The target was ferrous iron transport protein A from an unclassified member of the Cyanobacteriota.

Target sequence: MVSVALPPEQQDIDRPLSHCKPGDRVTITRLSSPYVASMATRLGLVEGCTVTCQAVVPSGPVVVRRGGMELAIGRAYAAEIMVKKTHSAMEALV

Starting nanobody, numbered sequentially along the chain: EVQLVESGGGVVQPGGSLRLSCVASRITVKNREMAWYRQTPGNQRDWLATITMSGRLVYADSVKGRFTVSRDNAKNTVYLQMNSLRPEDTALYYCRDASYDYWGQGTLVTVSS

Predicted structure:
């Protein structure tokens, strides 16, 4: 089966992790400061890492799932972790 | 209900500058994660800049060094200072309260010779 790719505009835009919605699967593209990079690295959240946004608490933490583990990330840190939306799981098979 | 109203858009020559304003009502911009986005026809909204809840400023690579986000808590307003404007900066510019996903209606910026 030939899978139809998502429109290009859904694929290529970096944004803060704190701007994502529950259900989004995102890939970390950039850590904007050494402080955030240090914290993220200790949690295994490095460039190229894919996570699923599980919850975005208004004015509160962002909860992500990486593998079988959930991580609660303070919003101030999540605002400095840049991600792009990863294509759907179907795109990973094409 | 919450309203974010953008203004300051207009027509400017390449290399010029504009300052966009986003006036908020029914919320305070102080200690809120506030952001600017822009959208060209047929495309998703692109993130440009954020003031985090802690007051740190974060920019997309495409605008870093040319755009500056700031806020004036007394006026309950967030600003986007845009310098060294290029034709590719032509877009509808939106203010967003990223914590609660509130959006303004947008202000149009046209950069043309």

All structures and outcomes described here are a model's predictions, plausible but untested by experiment.

The first trial took the starting nanobody as its template. Under R56L+D101N, predicted affinity fell sharply. R56 in CDR2 had formed a salt bridge with target E80, while D101 in CDR3 had only grazed target K21. The variant could not be placed reliably. Losing the salt bridge seemed the likelier cause, though the edits were not separated.

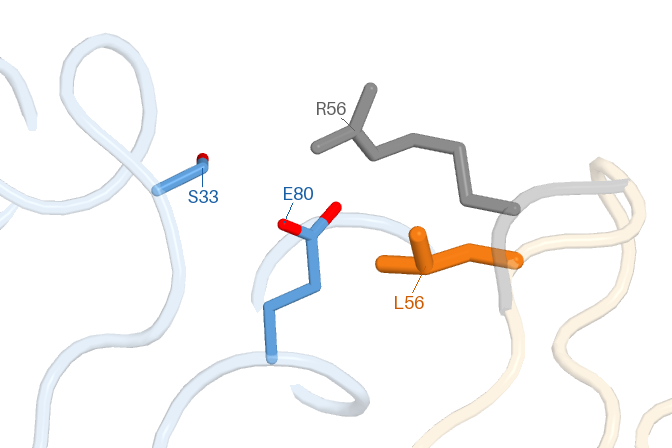
R56L near target S33 and E80, with the old side chain in gray, the new one in orange and target residues in blue. Throughout, dashed lines are the polar contacts of just the one model drawn; the text goes by what most predictions agree on, which may be fewer bonds.

Following V58A, the modelled complex was much less stable. This CDR2 valine had rested against target E80 and M82, and with alanine no convincing binding mode emerged. A lone methyl group was probably too small to cover that patch.

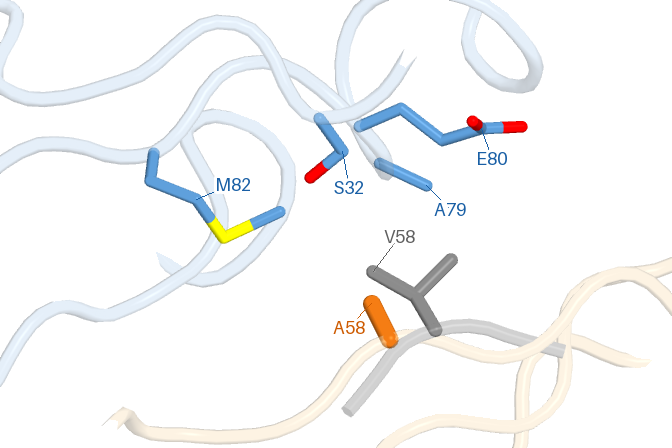
V58A beside target A79, E80 and M82.

With R96L, the nanobody was predicted to bind more strongly than the template. The CDR3 arginine had lain against target H19, which leucine only brushed, and framework R45 gained a backbone hydrogen bond to target R15. A smaller, neutral residue may have let the surrounding surfaces settle together. This variant became the template.

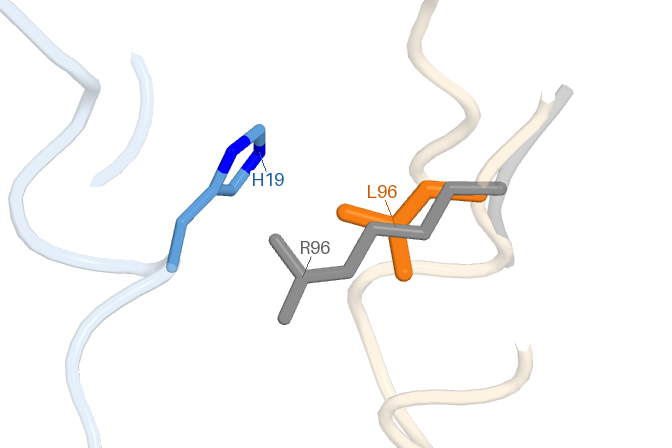
R96L next to target H19.

Under E33D+Y100S, computed affinity dropped steeply, and the placement became uncertain. E33 in CDR1 had hydrogen-bonded to target S18 and H19 and formed a salt bridge with target R75, while Y100 in CDR3 had leaned on target P58. Aspartate keeps the charge but has less reach, and serine has no ring to lay against proline. Either change could have been responsible.

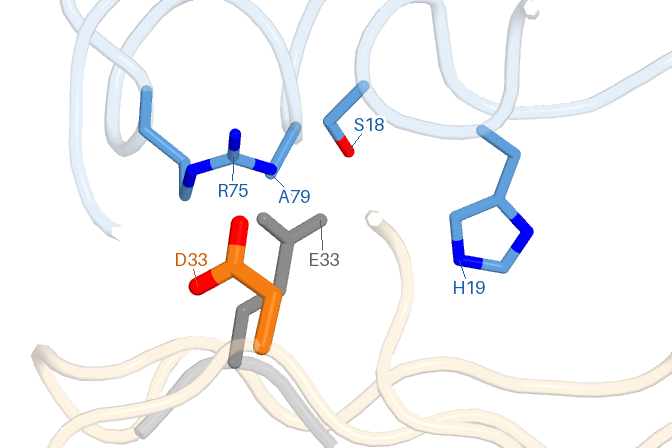
E33D among target S18, H19 and R75.

Following R56Y, the predicted complex was less stable. Tyrosine made only glancing contact with target E80, where arginine had supplied both packing and an opposite charge. This suggested that a large polar side chain could not stand in for the ion pair.

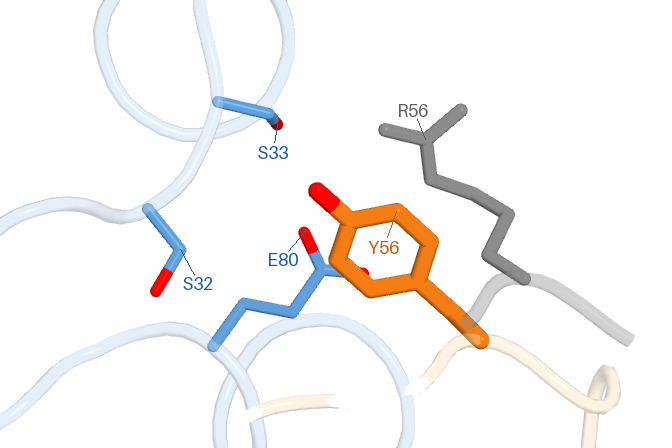
R56Y near target S32, S33 and E80.

The next trial, M53L+S54A, gave a nanobody expected to bind more strongly than the template. In CDR2, leucine lay against target R75 as methionine had, and alanine skimmed target A76 as serine had. These unchanged contacts did not explain the gain, and neither edit could be credited alone. Both were carried into the new template.

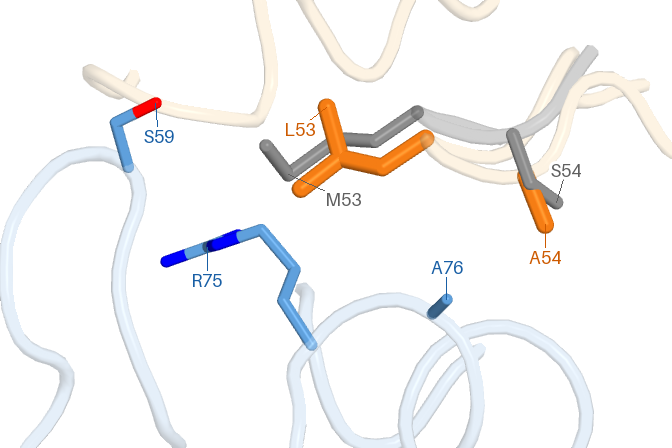
M53L+S54A beside target S59, R75 and A76.

Under R56Y, repeated on this template, predicted affinity fell a long way. Here arginine had hydrogen-bonded to target S33 as well as pairing with target E80, whereas tyrosine again only grazed E80. Binder V58 also shifted its contact from target E80 to M82. Having the S33 bond to lose may explain the heavier penalty.

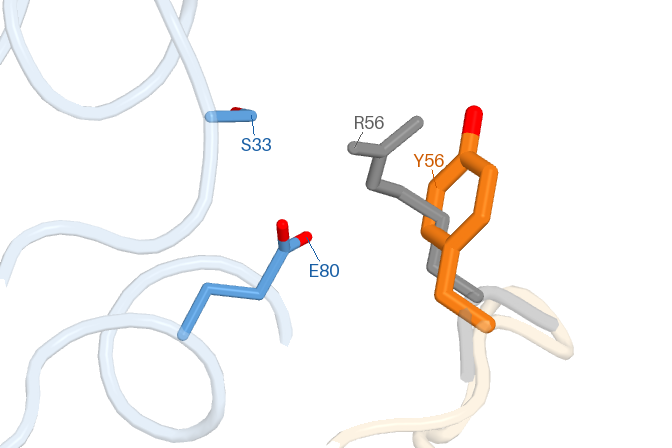
R56Y with target S33 and E80.

Following E33R+T50Y, the modelled complex was far less stable and had no dependable arrangement. Arginine brought a positive charge to the position where glutamate had paired with target R75. T50 in CDR2 had sat at the edge of contact with target P16 and H19, perhaps leaving too little room for tyrosine. Repulsion and crowding were both plausible.

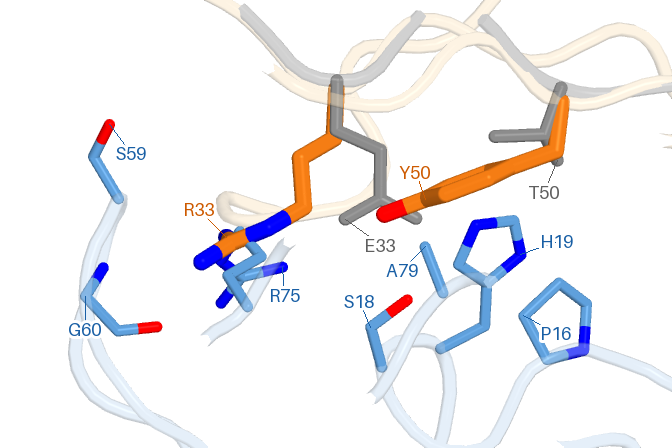
E33R+T50Y laid onto the earlier design's pose, near target P16, S18, H19 and R75.

With E33K alone, the nanobody was predicted to bind far more weakly than the template, again without a credible placement. Reversing this charge was therefore enough by itself. Lysine cannot accept hydrogen bonds as glutamate can near target S18 and H19, and it would probably repel target R75.

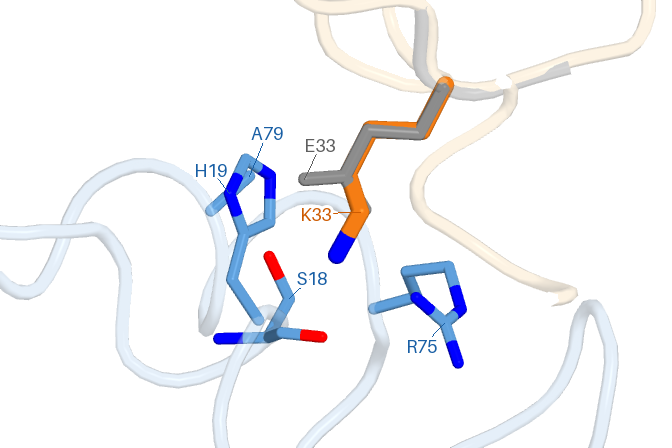
E33K laid onto the earlier design's pose, among target S18, H19 and R75.

Under L96V, computed affinity declined. Leucine's light touch on target H19 gave way to no consistent target contact. Valine is shorter and branches closer to the backbone, so it may have filled the space less well.

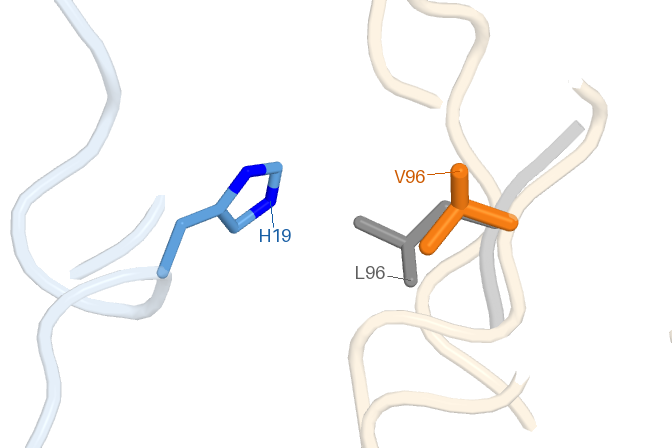
L96V next to target H19.

Following N31D+V58L, the predicted complex was less stable. N31 in CDR1 had brushed target S59, and aspartate kept no lasting contact. Leucine still met target E80, but binder E33 stopped packing against target R75. Binder Y59 also lost its backbone hydrogen bond to target R30, and framework D61 lost its salt bridge with that arginine. The larger leucine may have pushed this edge of the interface away, though N31D could have contributed.

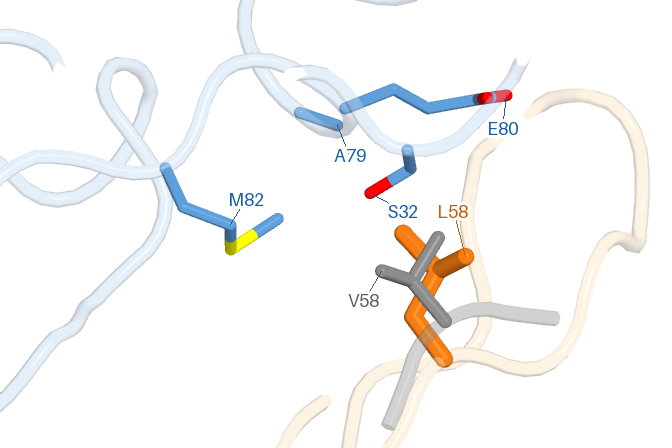
V58L beside target A79, E80 and M82.

With Y59F+S99N, modelled binding was weaker than the template's. In CDR2, phenylalanine preserved the backbone hydrogen bond to target R30. In CDR3, asparagine still lay against target S59 but lost the main-chain hydrogen bond that serine had shared with it. Binder V58 picked up contact with target M82. The missing bond pointed toward S99N, without clearing Y59F.

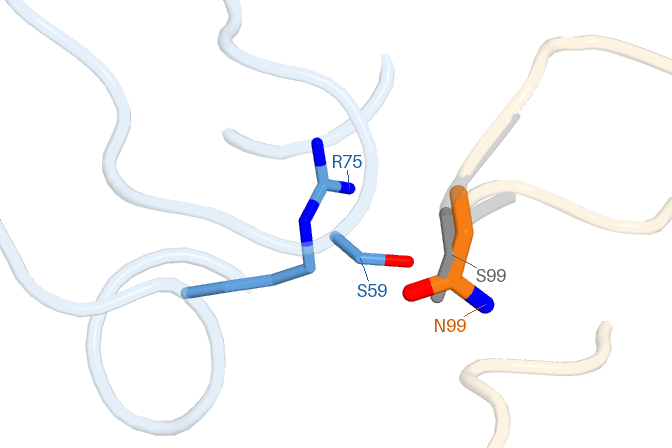
S99N near target S59 and R75.

Under L96F, predicted affinity went down. The ring pressed against target H19 more fully than leucine had, and framework Q44 gained contact with target I13. The added contacts did not account for the decline, although the ring may simply have been an awkward fit.

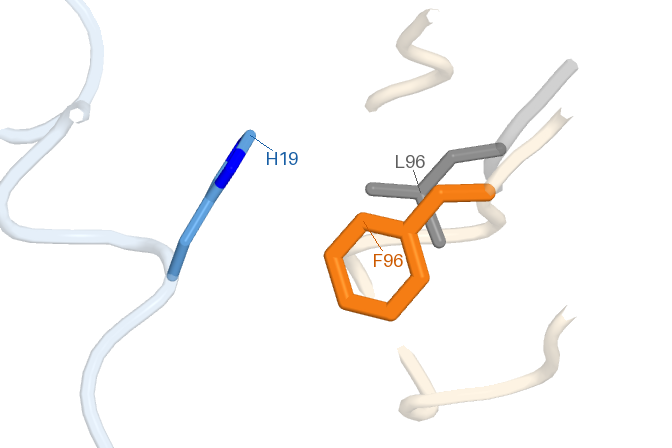
L96F next to target H19.

Following N31Q, the modelled complex was about equally stable. Glutamine gave up asparagine's faint contact with target S59, which suggested that this contact contributed little. The template kept N31.

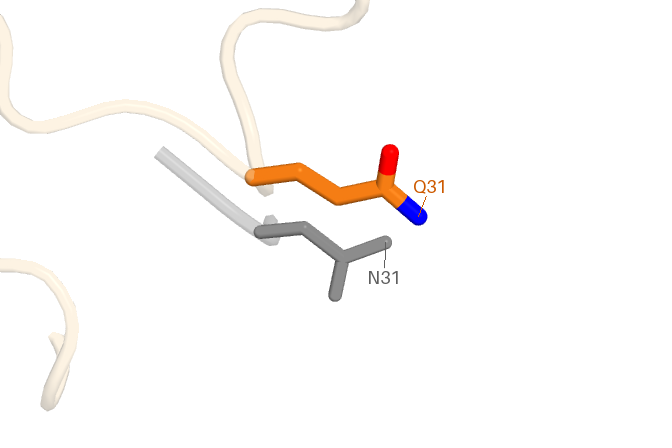
N31Q, with no target residue close enough to be drawn.

With L96K, the nanobody was expected to bind much more weakly than the template. Leucine had sat lightly against target H19, and the lysine variant could not be positioned with confidence. Burying a charge there may be costly, but the starting design had accommodated arginine, so charge alone did not explain the size of the drop.

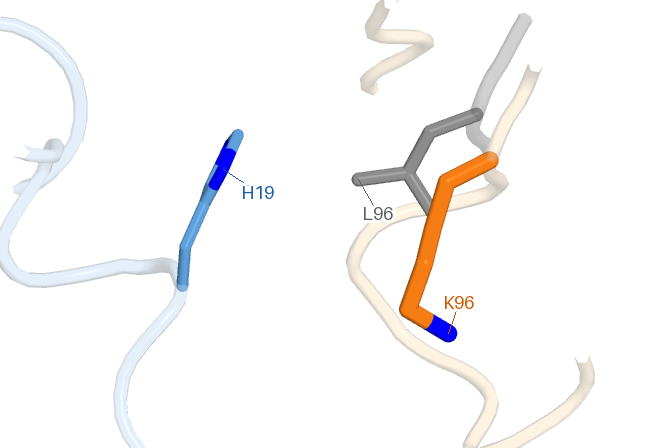
L96K next to target H19.

Under R56L+S99N, computed affinity fell sharply, leaving no trustworthy model of the complex. Leucine could reproduce neither arginine's salt bridge with target E80 nor its hydrogen bond to target S33. Asparagine replaced the serine whose backbone had bonded to target S59. The effects were not separable, but every variant lacking R56 had fared worse than its template.

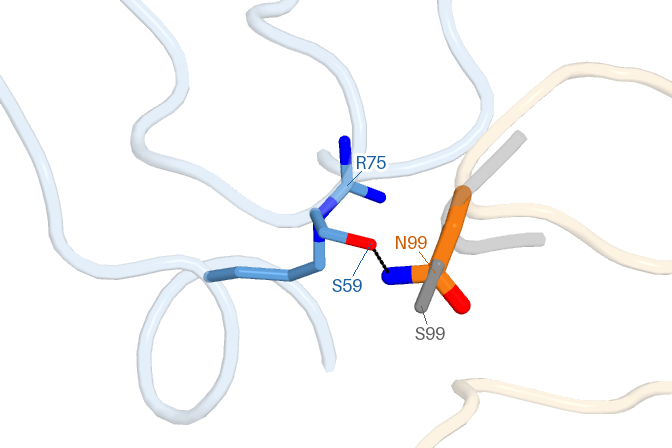
S99N with target S59 and R75.

Following L53S+Y100S, the predicted complex was less stable. Serine at 53 gave up leucine's contact with target R75 and only skimmed target A76, while serine at 100 lost tyrosine's hold on target P58 and S59. Closer contact between binder L96 and target H19 did not compensate. Both edits removed nonpolar surface, which probably explained the loss. Since this variant still had a defined placement despite Y100S, E33D became the stronger suspect in the earlier pair.

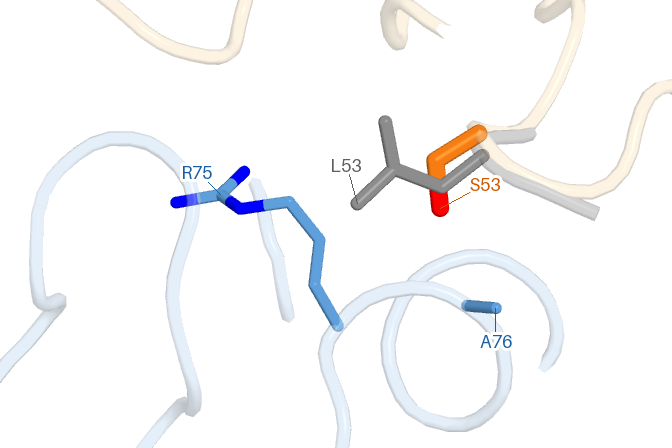
L53S beside target R75 and A76.

The best design overall carried M53L+S54A+R96L. It was predicted to bind far better than the starting nanobody, with a confidently modelled interface.

Final sequence: EVQLVESGGGVVQPGGSLRLSCVASRITVKNREMAWYRQTPGNQRDWLATITLAGRLVYADSVKGRFTVSRDNAKNTVYLQMNSLRPEDTALYYCLDASYDYWGQGTLVTVSS

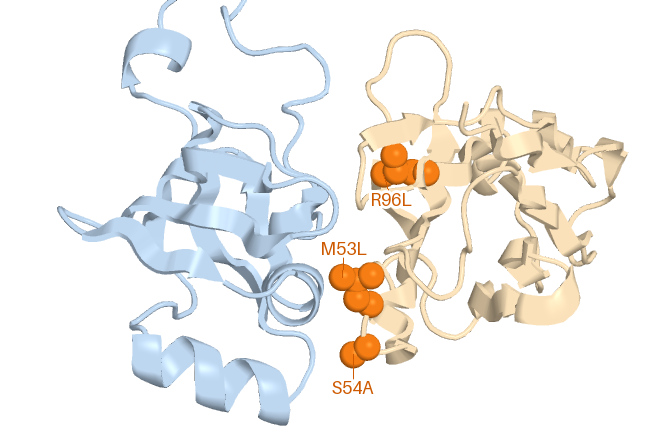
The final complex, with the target in pale blue, the binder in pale orange and side chains that differ from the start as orange spheres.

Taken together, the predictions favored a binder that matched the charges on the target's helices. That meant glutamate at binder position 33, reaching target S18, H19 and R75, and arginine at 56, reaching target E80 and the nearby loop residue S33. The framework extended this core, with Y37 on target H19, W47 across target R15, P16 and M82, and D61 paired with target R30, although these positions were never varied.

Elsewhere the predictions favored side chains of the right size: valine at binder position 58 against target E80, leucine at 96 beside target H19, and leucine at 53 against target R75, accompanied by alanine at 54. Serine at 99 and tyrosine at 100 suited the target's P58–S59 loop, though they were changed only in combination with other edits. The predictions argued against a positive charge at 33, an uncharged residue at 56, alanine at 58, and valine, phenylalanine or lysine at 96, where fuller contact with target H19 was no guide to a better design.